Side-chain chemistry at the interface between a minibinder and a DUF559 protein

A surface that mixes hydrophobic and polar groups makes two demands of a binder. Its nonpolar side chains must be covered closely enough to exclude water, while any polar group that loses water in the process needs a new partner. The mostly helical site considered here, on a DUF559 domain-containing protein from Brevibacterium, poses this problem: aliphatic and aromatic side chains lie among hydroxyl groups and charges of both signs. The structures and outcomes that follow all come from computation, and none reflects a laboratory measurement.

The target sequence, which may represent one domain of the protein, is: MAESICAVRFDEYALPGFEPQVEFFDEKGQFIARTDFANKKAKVIVEFDGEGKYHLMGNNPRAEMEKERRREYKLRNLGYAVFRIRWQDLFTADVFLRIRESMNSRLADFR

The starting design, a minibinder of 85 residues, is: SLRGLIEEVKQAIKDYEKEKKRIGYDKRALRALMKRLVRRANRIYAKIQNDPESGAEAERLRKQAAGMLMSFIGDAFEEIDNRLQ

Predicted starting complex, target first:
């Protein structure tokens, strides 16, 4: 559901190349993460910030926060910008404009 | 007004129900409906957030309007996704 709405928003802002449920692996082939959306050409990741947070609060919040920081660090080390969006952000322009600006730096290199 | 925005959400629900009945399972038309719904929801949500009314009653109405809109869009997209299977 959120994925379908987000895909419409990507189309609305002319943000091509986002694929859903993209898995990432390190150089040794070890699993890093599965992201909600990723654009491999622009190296941009988009994730919904919600369901996973409630699980983190339920068990060991400090350990889960550290695990999430390591996950994001590994994705950033692959060169990716990570955008975390809330449900209500799907109905605003702000986050999609910021995603477009991130992608446009690469498109400007071809013009 | 915030009360007027609640009426805009109710109208969006009525319009969706009419279009859903007309469109049926036409996949191309369902995808177009999703686009129109997102655009309309985006406009209404922005009006809700930017409405200048203030005070306890205004914040209650703002929360109500936003909640109705979010619930509607969630339900509508779930239904459309099911038809697109």
């Amino acid at each position: 559901m959120a994925e379908s709405i987000c895909a419409v928003r990507f189309d609305e802002y002319a943000l091509p190349g986002f694929e859903p449920q993209v898995e990432f692996f390190d150089e040794k082939g070890q699993f890093i993460a599965r992201t909600d959306f990723a654009n491999k050409k622009a190296k941009v990741i988009v994730e919904f910030d919600g369901e996973g947070k409630y699980h983190l609060m339920g068990n060991n919040p400090r350990a889960e926060m550290e695990k999430e920081r390591r996950r994001e660090y590994k994705l950033r080390n692959l060169g990716y910008a990570v955008f975390r969006i809330r449900w209500q952000d799907l109905f605003t322009a702000d986050v999609f404009l910021r995603i477009r600006e991130s992608m446009n730096s690469r498109l400007a290199d071809f013009r | 007004s915030l009360r007027g925005l609640i009426e805009e959400v109710k109208q969006a629900i009525k319009d969706y129900e009419k279009e859903k009945k007309r469109i049926g399972y036409d996949k191309r038309a369902l995808r177009a409906l999703m686009k129109r719904l997102v655009r309309r929801a985006n406009r209404i949500y922005a009006k809700i957030q930017n409405d200048p009314e203030s005070g306890a009653e205004a914040e209650r109405l703002r929360k109500q309007a936003a909640g109705m809109l979010m619930s509607f869009i969630g339900d509508a997209f779930e239904e459309i996704d099911n038809r697109l299977q």

The binder meets the target with its second and third helices. On helix 2, Met34 lies against target Ser4 and Val8, Lys35 against Val8, and Val38 against Val8 and Arg9, while Ala41 and Tyr45 meet target Phe91, with Tyr45 also reaching Thr92. On helix 3, Met70 covers target Trp87, Gln88 and Phe91, Ile73 adjoins Phe91, Phe77 rests on Ser4 and Ile5, and Asp81 hydrogen bonds to Ser4. In each round a script makes one mutation in the parent, the best design up to that point, and the variant is compared with that parent. Mutated positions always belong to the binder.

The first round makes Asn42→Thr on helix 2, which is expected to enhance affinity. The asparagine only grazes target Arg9, Phe91 and Thr92, whereas the threonine forms a hydrogen bond with Arg9. A compact side chain carrying both a hydroxyl and a methyl group plausibly suits a position between a charged residue and an aromatic ring. Although binder Met34 loses its hold on target Ser4, the variant becomes the parent.

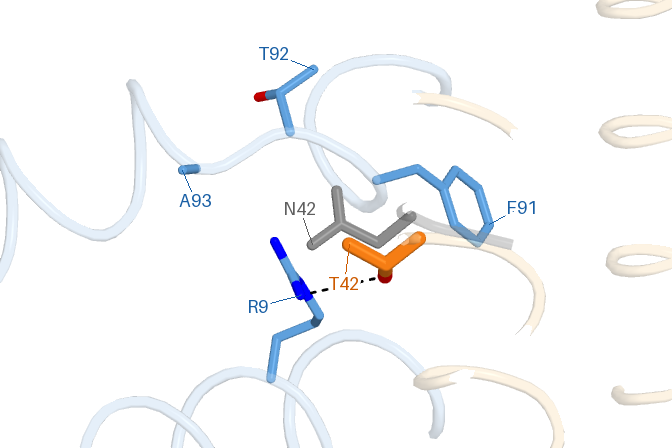
Asn42→Thr near target Arg9, Phe91 and Thr92, with the old side chain in gray, the new one in orange and target residues in blue. In every panel, a dashed line is a polar contact in that particular model; the text counts only contacts that most of the models share.

Phe77→Asn, on helix 3, is predicted to be harmless but brings no gain. The parent's ring lies across target Met1, Ser4 and Ile5. The asparagine keeps contact with Ile5 and hydrogen bonds to the backbone of Met1 and Ile5. Elsewhere, binder Met34 settles against target Ser4 and Ile5, and binder Asp81 gives up a hydrogen bond to the Met1 backbone. The new interactions may roughly repay those lost, and the parent is retained.

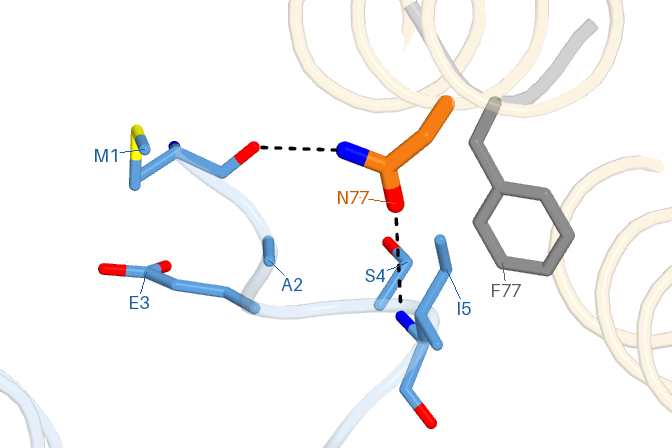
Phe77→Asn beside target residues Met1 through Ile5.

The next mutation, Gly74→Phe on helix 3, leaves predicted affinity about where it was. Glycine has only marginal contact with target Met1 and Trp87, while the new ring reaches Met1, Ala2, Ile5, Trp87 and Leu90. There is evidently room in the model for a large side chain, but the contacts do not explain why filling it earns nothing. Gly74 stays.

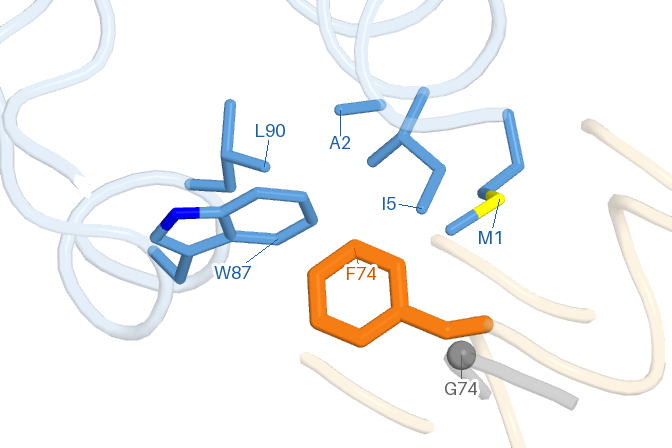
Gly74→Phe among target Met1, Ala2, Ile5, Trp87 and Leu90.

Ile73→Leu is expected to reduce affinity. The isoleucine, on helix 3, sits against target Phe91, and with leucine the complex can no longer be modelled with confidence. Since the two residues are isomers of similar hydrophobicity, the difference probably lies in shape: isoleucine branches at the β carbon and leucine one carbon farther out. The mutation is discarded.

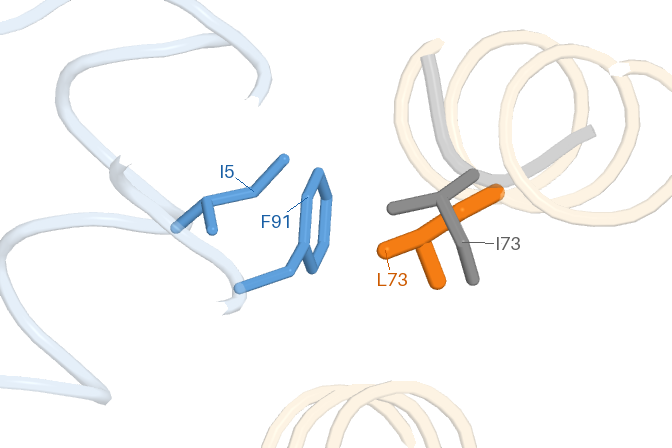
Ile73→Leu with target Ile5 and Phe91.

Returning to helix 2, Thr42→Pro is predicted to be very harmful. The hydroxyl that bonds to target Arg9 is removed, and no reliable binding arrangement emerges. Proline also lacks the backbone amide hydrogen needed within a helix, so it may distort the segment that presents Val38 and Tyr45 to the target. Threonine is kept.

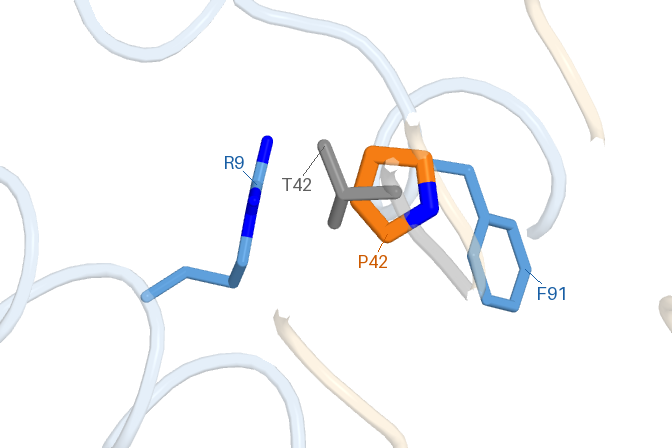
Thr42→Pro near target Arg9 and Phe91.

With Phe77→Tyr, affinity is expected to fall sharply. Phenylalanine covers target Met1, Ser4 and Ile5, but the tyrosine variant has no dependable placement on the target. The added hydroxyl lengthens the ring and may find neither room nor a partner. Polarity alone is an unlikely cause, because asparagine is tolerated here. The parent is unchanged.

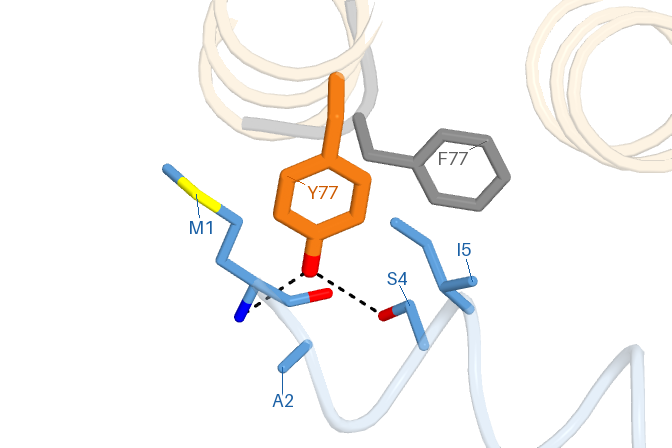
Phe77→Tyr beside target Met1, Ala2, Ser4 and Ile5.

At the same position, Phe77→Leu is predicted to be strongly harmful. The ring's contacts with target Met1, Ser4 and Ile5 give way to an uncertain model of the complex, so hydrophobicity by itself is not enough. One reading is that leucine offers neither the flat face of phenylalanine nor the backbone hydrogen bonds of asparagine. Phe77 remains.

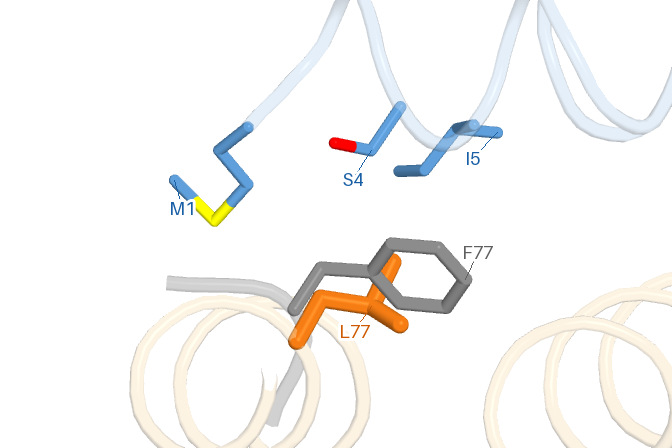
Phe77→Leu beside target Met1, Ser4 and Ile5.

The following round introduces Tyr45→Leu on helix 2, and is expected to lower affinity. Tyrosine spans target Phe91 and the adjacent loop residue Thr92, whereas leucine reaches only Phe91. The shorter, nonaromatic side chain presumably covers too little of this end of the site, and it is not adopted.

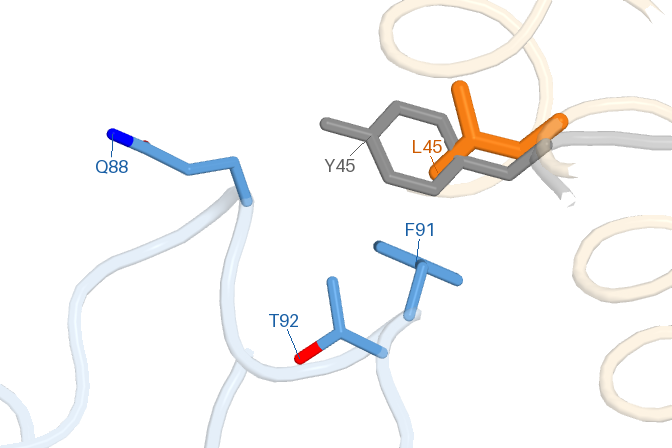
Tyr45→Leu with target Gln88, Phe91 and Thr92.

Glu78→Val is predicted to be harmless, with no appreciable benefit. Both residues merely brush target Met1 from helix 3. That an acid can be exchanged for a hydrocarbon to so little effect suggests a position on the periphery of the interface. The parent keeps its glutamate.

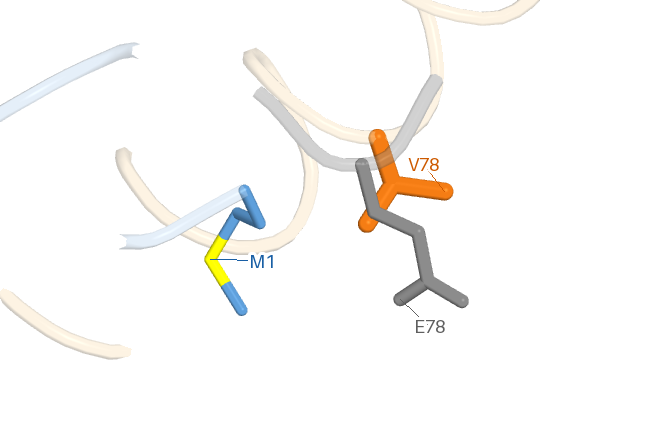
Glu78→Val near target Met1.

For Val38→Arg, the prediction is a large reduction in affinity. Valine, on helix 2, fits against target Val8 and Arg9, and the arginine variant cannot be placed with any certainty. A long cationic side chain would probably crowd this spot and bring like charge close to Arg9. Valine is retained.

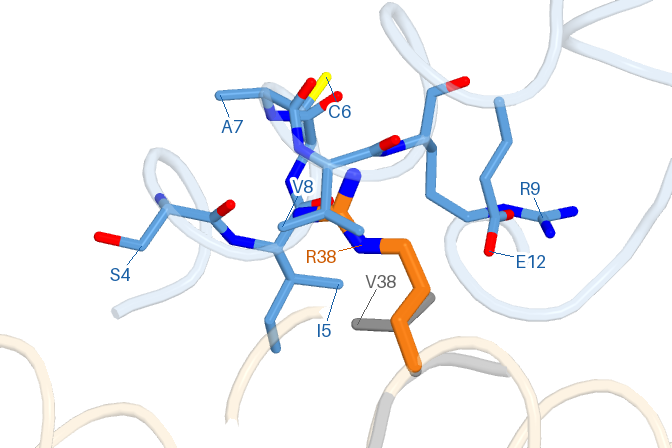
Val38→Arg, with the variant superimposed on the parent's pose, among target residues Ser4 through Arg9 and Glu12.

Tyr45→Ala is expected to reduce affinity. A methyl group is unlikely to reproduce the ring's contacts with target Phe91 and Thr92, and the modelled binding mode becomes unreliable. Together with the leucine result, this suggests that position 45 needs the reach and surface of a large side chain. Tyrosine stays in place.

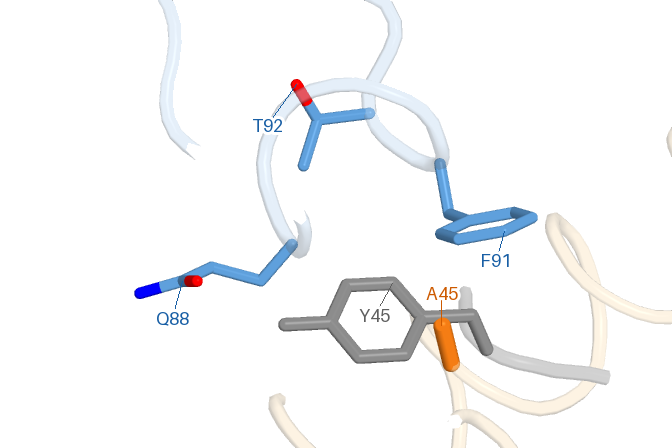
Tyr45→Ala with target Gln88, Phe91 and Thr92.

The mutation Thr42→Met is predicted to be harmful. Methionine cannot replace the threonine's hydrogen bond to target Arg9, and the variant yields no trustworthy complex. As threonine also outperforms the polar asparagine, its advantage may lie in compact, branched shape as much as in hydrogen bonding. The parent stands.

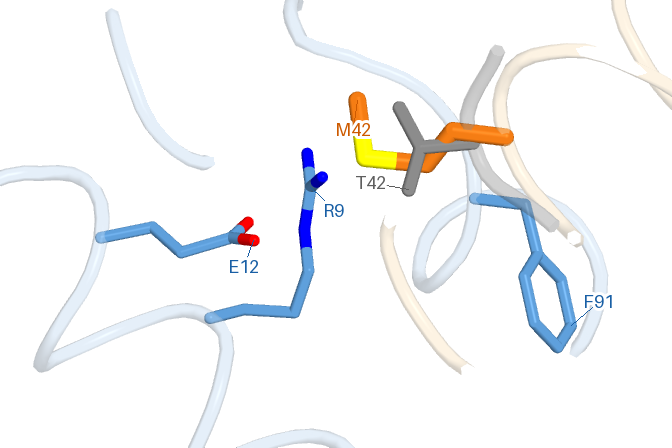
Thr42→Met near target Arg9, Glu12 and Phe91.

Met34→Lys, on helix 2, is expected to enhance affinity greatly. In the parent, methionine makes only glancing contact with target Ser4. Lysine hydrogen bonds to that serine and lies against Val8, a plausible match for its polar tip and hydrocarbon stem. The effects extend further: binder Lys35 forms a salt bridge with target Asp11, binder Thr42 meets Phe91, and binder Ile73 meets Ile5, although binder Asp81 loses its bond to the Met1 backbone. The gain may therefore reflect better seating of the whole binder. This variant, carrying Thr42 and Lys34, becomes the parent.

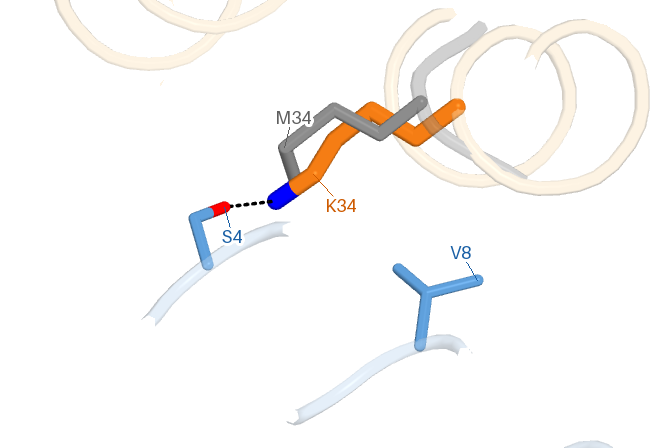
Met34→Lys beside target Ser4 and Val8.

On helix 3, Asp81→Gln is predicted to be highly harmful. Aspartate hydrogen bonds to target Ser4, which the longer, neutral glutamine scarcely reaches. Binder Lys34 also leaves target Val8, and binder Thr42 leaves Phe91 while forming a hydrogen bond to Arg9. The carboxylate appears to help anchor the surrounding interface, and it is kept.

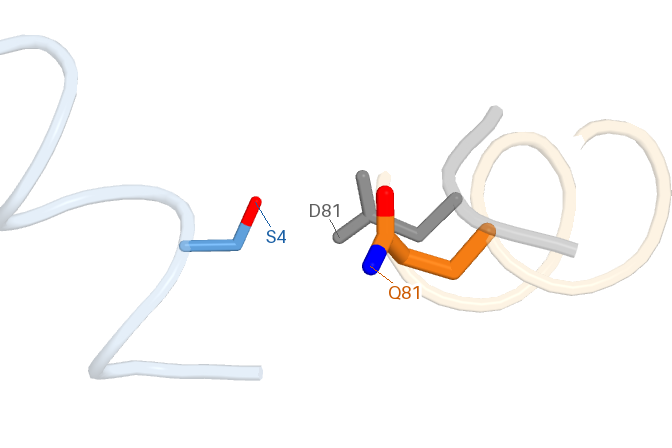
Asp81→Gln near target Ser4.

Next comes Ala41→Gly on helix 2, which is predicted to be helpful. Alanine touches target Phe91, whereas glycine makes no persistent contact with the target, and binder Ile73 also loses contact with Ile5. These changes do not explain the improvement, and glycine ordinarily destabilizes a helix. Removing the methyl group might ease the fit around Phe91, but this is conjecture. Gly41 is carried forward in the new parent.

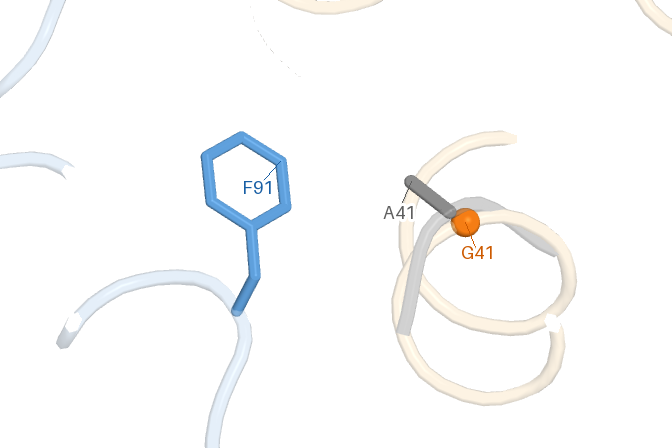
Ala41→Gly next to target Phe91.

Val38→Ile is expected to leave affinity essentially unchanged. Valine contacts target Val8 and Arg9, and isoleucine holds only Val8. The position seems to accept an extra carbon when the side chain remains nonpolar and β-branched, in contrast to its response to arginine. With nothing gained, Val38 remains.

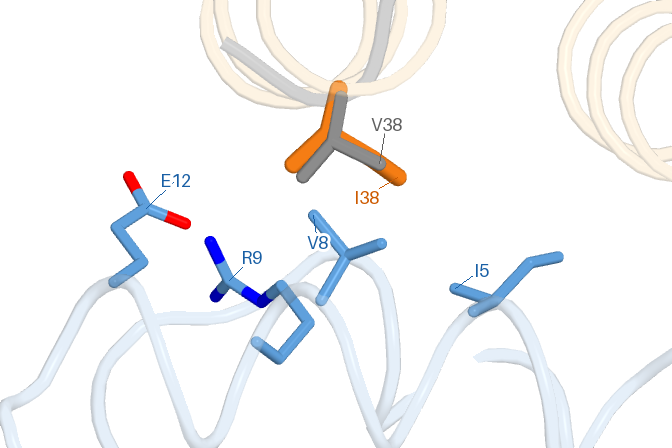
Val38→Ile among target Ile5, Val8, Arg9 and Glu12.

A severe loss of affinity is expected from Ile73→Lys. Isoleucine supplies a nonpolar neighbour for target Phe91, and the lysine variant has no well-defined position on the target. Burying a charge here is likely to be costly, and lysine, like leucine, lacks the β branch. The mutation is set aside.

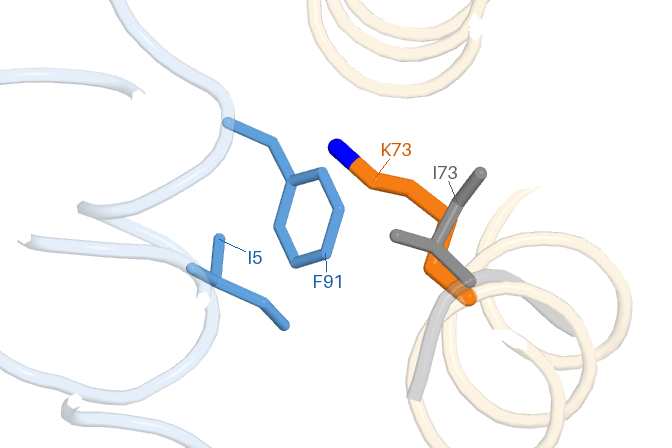
Ile73→Lys, with the variant superimposed on the parent's pose, near target Ile5 and Phe91.

Asp81→Thr is predicted to be very harmful. The hydrogen bond to target Ser4 dwindles to a faint contact, and binder Lys34 loses Val8, as it does with glutamine at position 81. Both replacements can form hydrogen bonds in principle, so the particular geometry or charge of aspartate probably matters. Asp81 is retained.

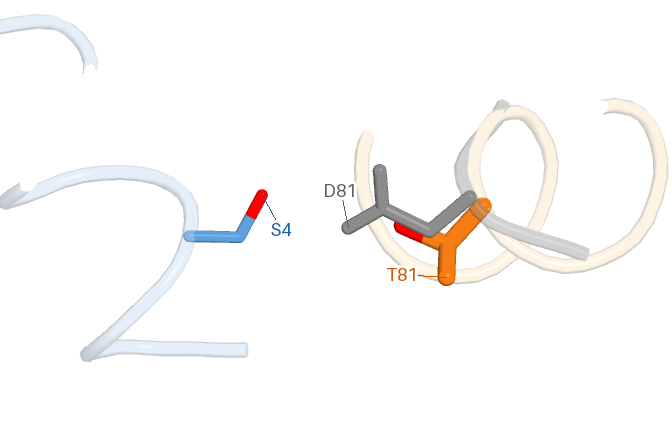
Asp81→Thr near target Ser4.

Phe77→Tyr, now made in the parent containing Lys34 and Gly41, is expected to reduce affinity substantially. Here phenylalanine lies against target Ser4, Ile5 and Val8, while tyrosine keeps Ser4 and Ile5 but loses Val8. The hydroxyl may push the ring out of its preferred position. The same result in two backgrounds strengthens the case against tyrosine, and the parent is kept.

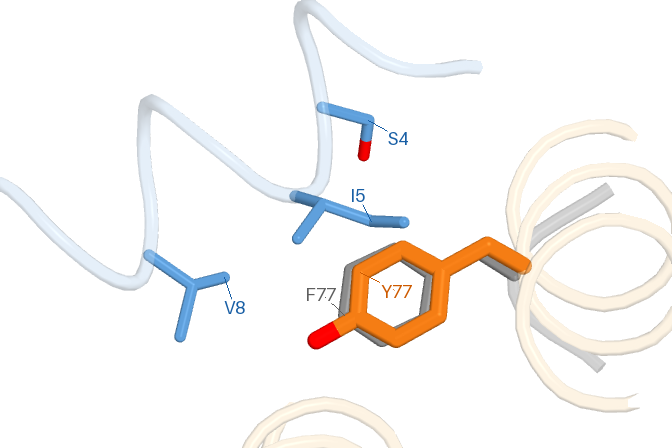
Phe77→Tyr beside target Ser4, Ile5 and Val8.

The best design overall combines Asn42→Thr, Met34→Lys and Ala41→Gly. It is predicted to bind far better than the starting design, and its interface is modelled with confidence.

Its sequence is: SLRGLIEEVKQAIKDYEKEKKRIGYDKRALRALKKRLVRRGTRIYAKIQNDPESGAEAERLRKQAAGMLMSFIGDAFEEIDNRLQ

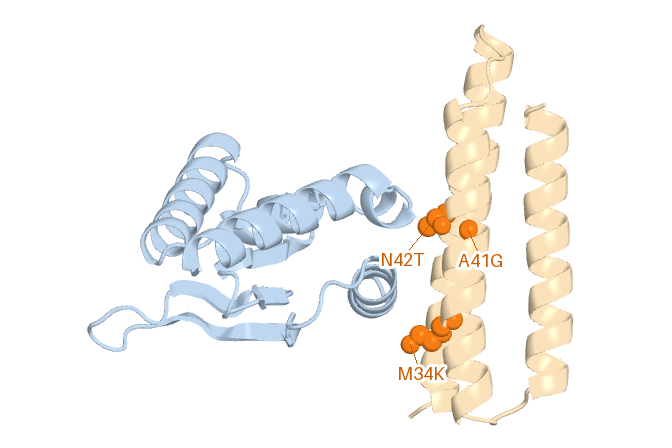
The final complex, with the target in pale blue, the binder in pale orange and the side chains that differ from the start as orange spheres.

Around target Ser4, the predictions favor specific polar partners: lysine at binder position 34, which also covers Val8, and aspartate at 81, where glutamine and threonine are poor substitutes. Nearby, binder Lys35 pairs with target Asp11, though that position is not itself varied. Against target Val8, they favor valine or isoleucine at 38, and over Ser4, Ile5 and Val8, phenylalanine at 77. Asparagine at 77 is a comparable alternative in the one earlier parent where it is tried.

Around target Phe91, the predictions favor isoleucine at 73, a large tyrosine ring at 45, glycine over alanine at 41, and threonine at 42, which in the final model rests against Arg9 and Phe91 rather than relying on its earlier hydrogen bond. Binder Met70, also never varied, completes this patch by covering target Trp87, Gln88 and Phe91. The predictions argue against arginine at 38, proline or methionine at 42, leucine or alanine at 45, leucine or lysine at 73, and tyrosine or leucine at 77. Added hydrophobicity at 74 or 78 brings no computed benefit, which suggests that this site rewards close fit and well-placed polar groups more than additional nonpolar surface.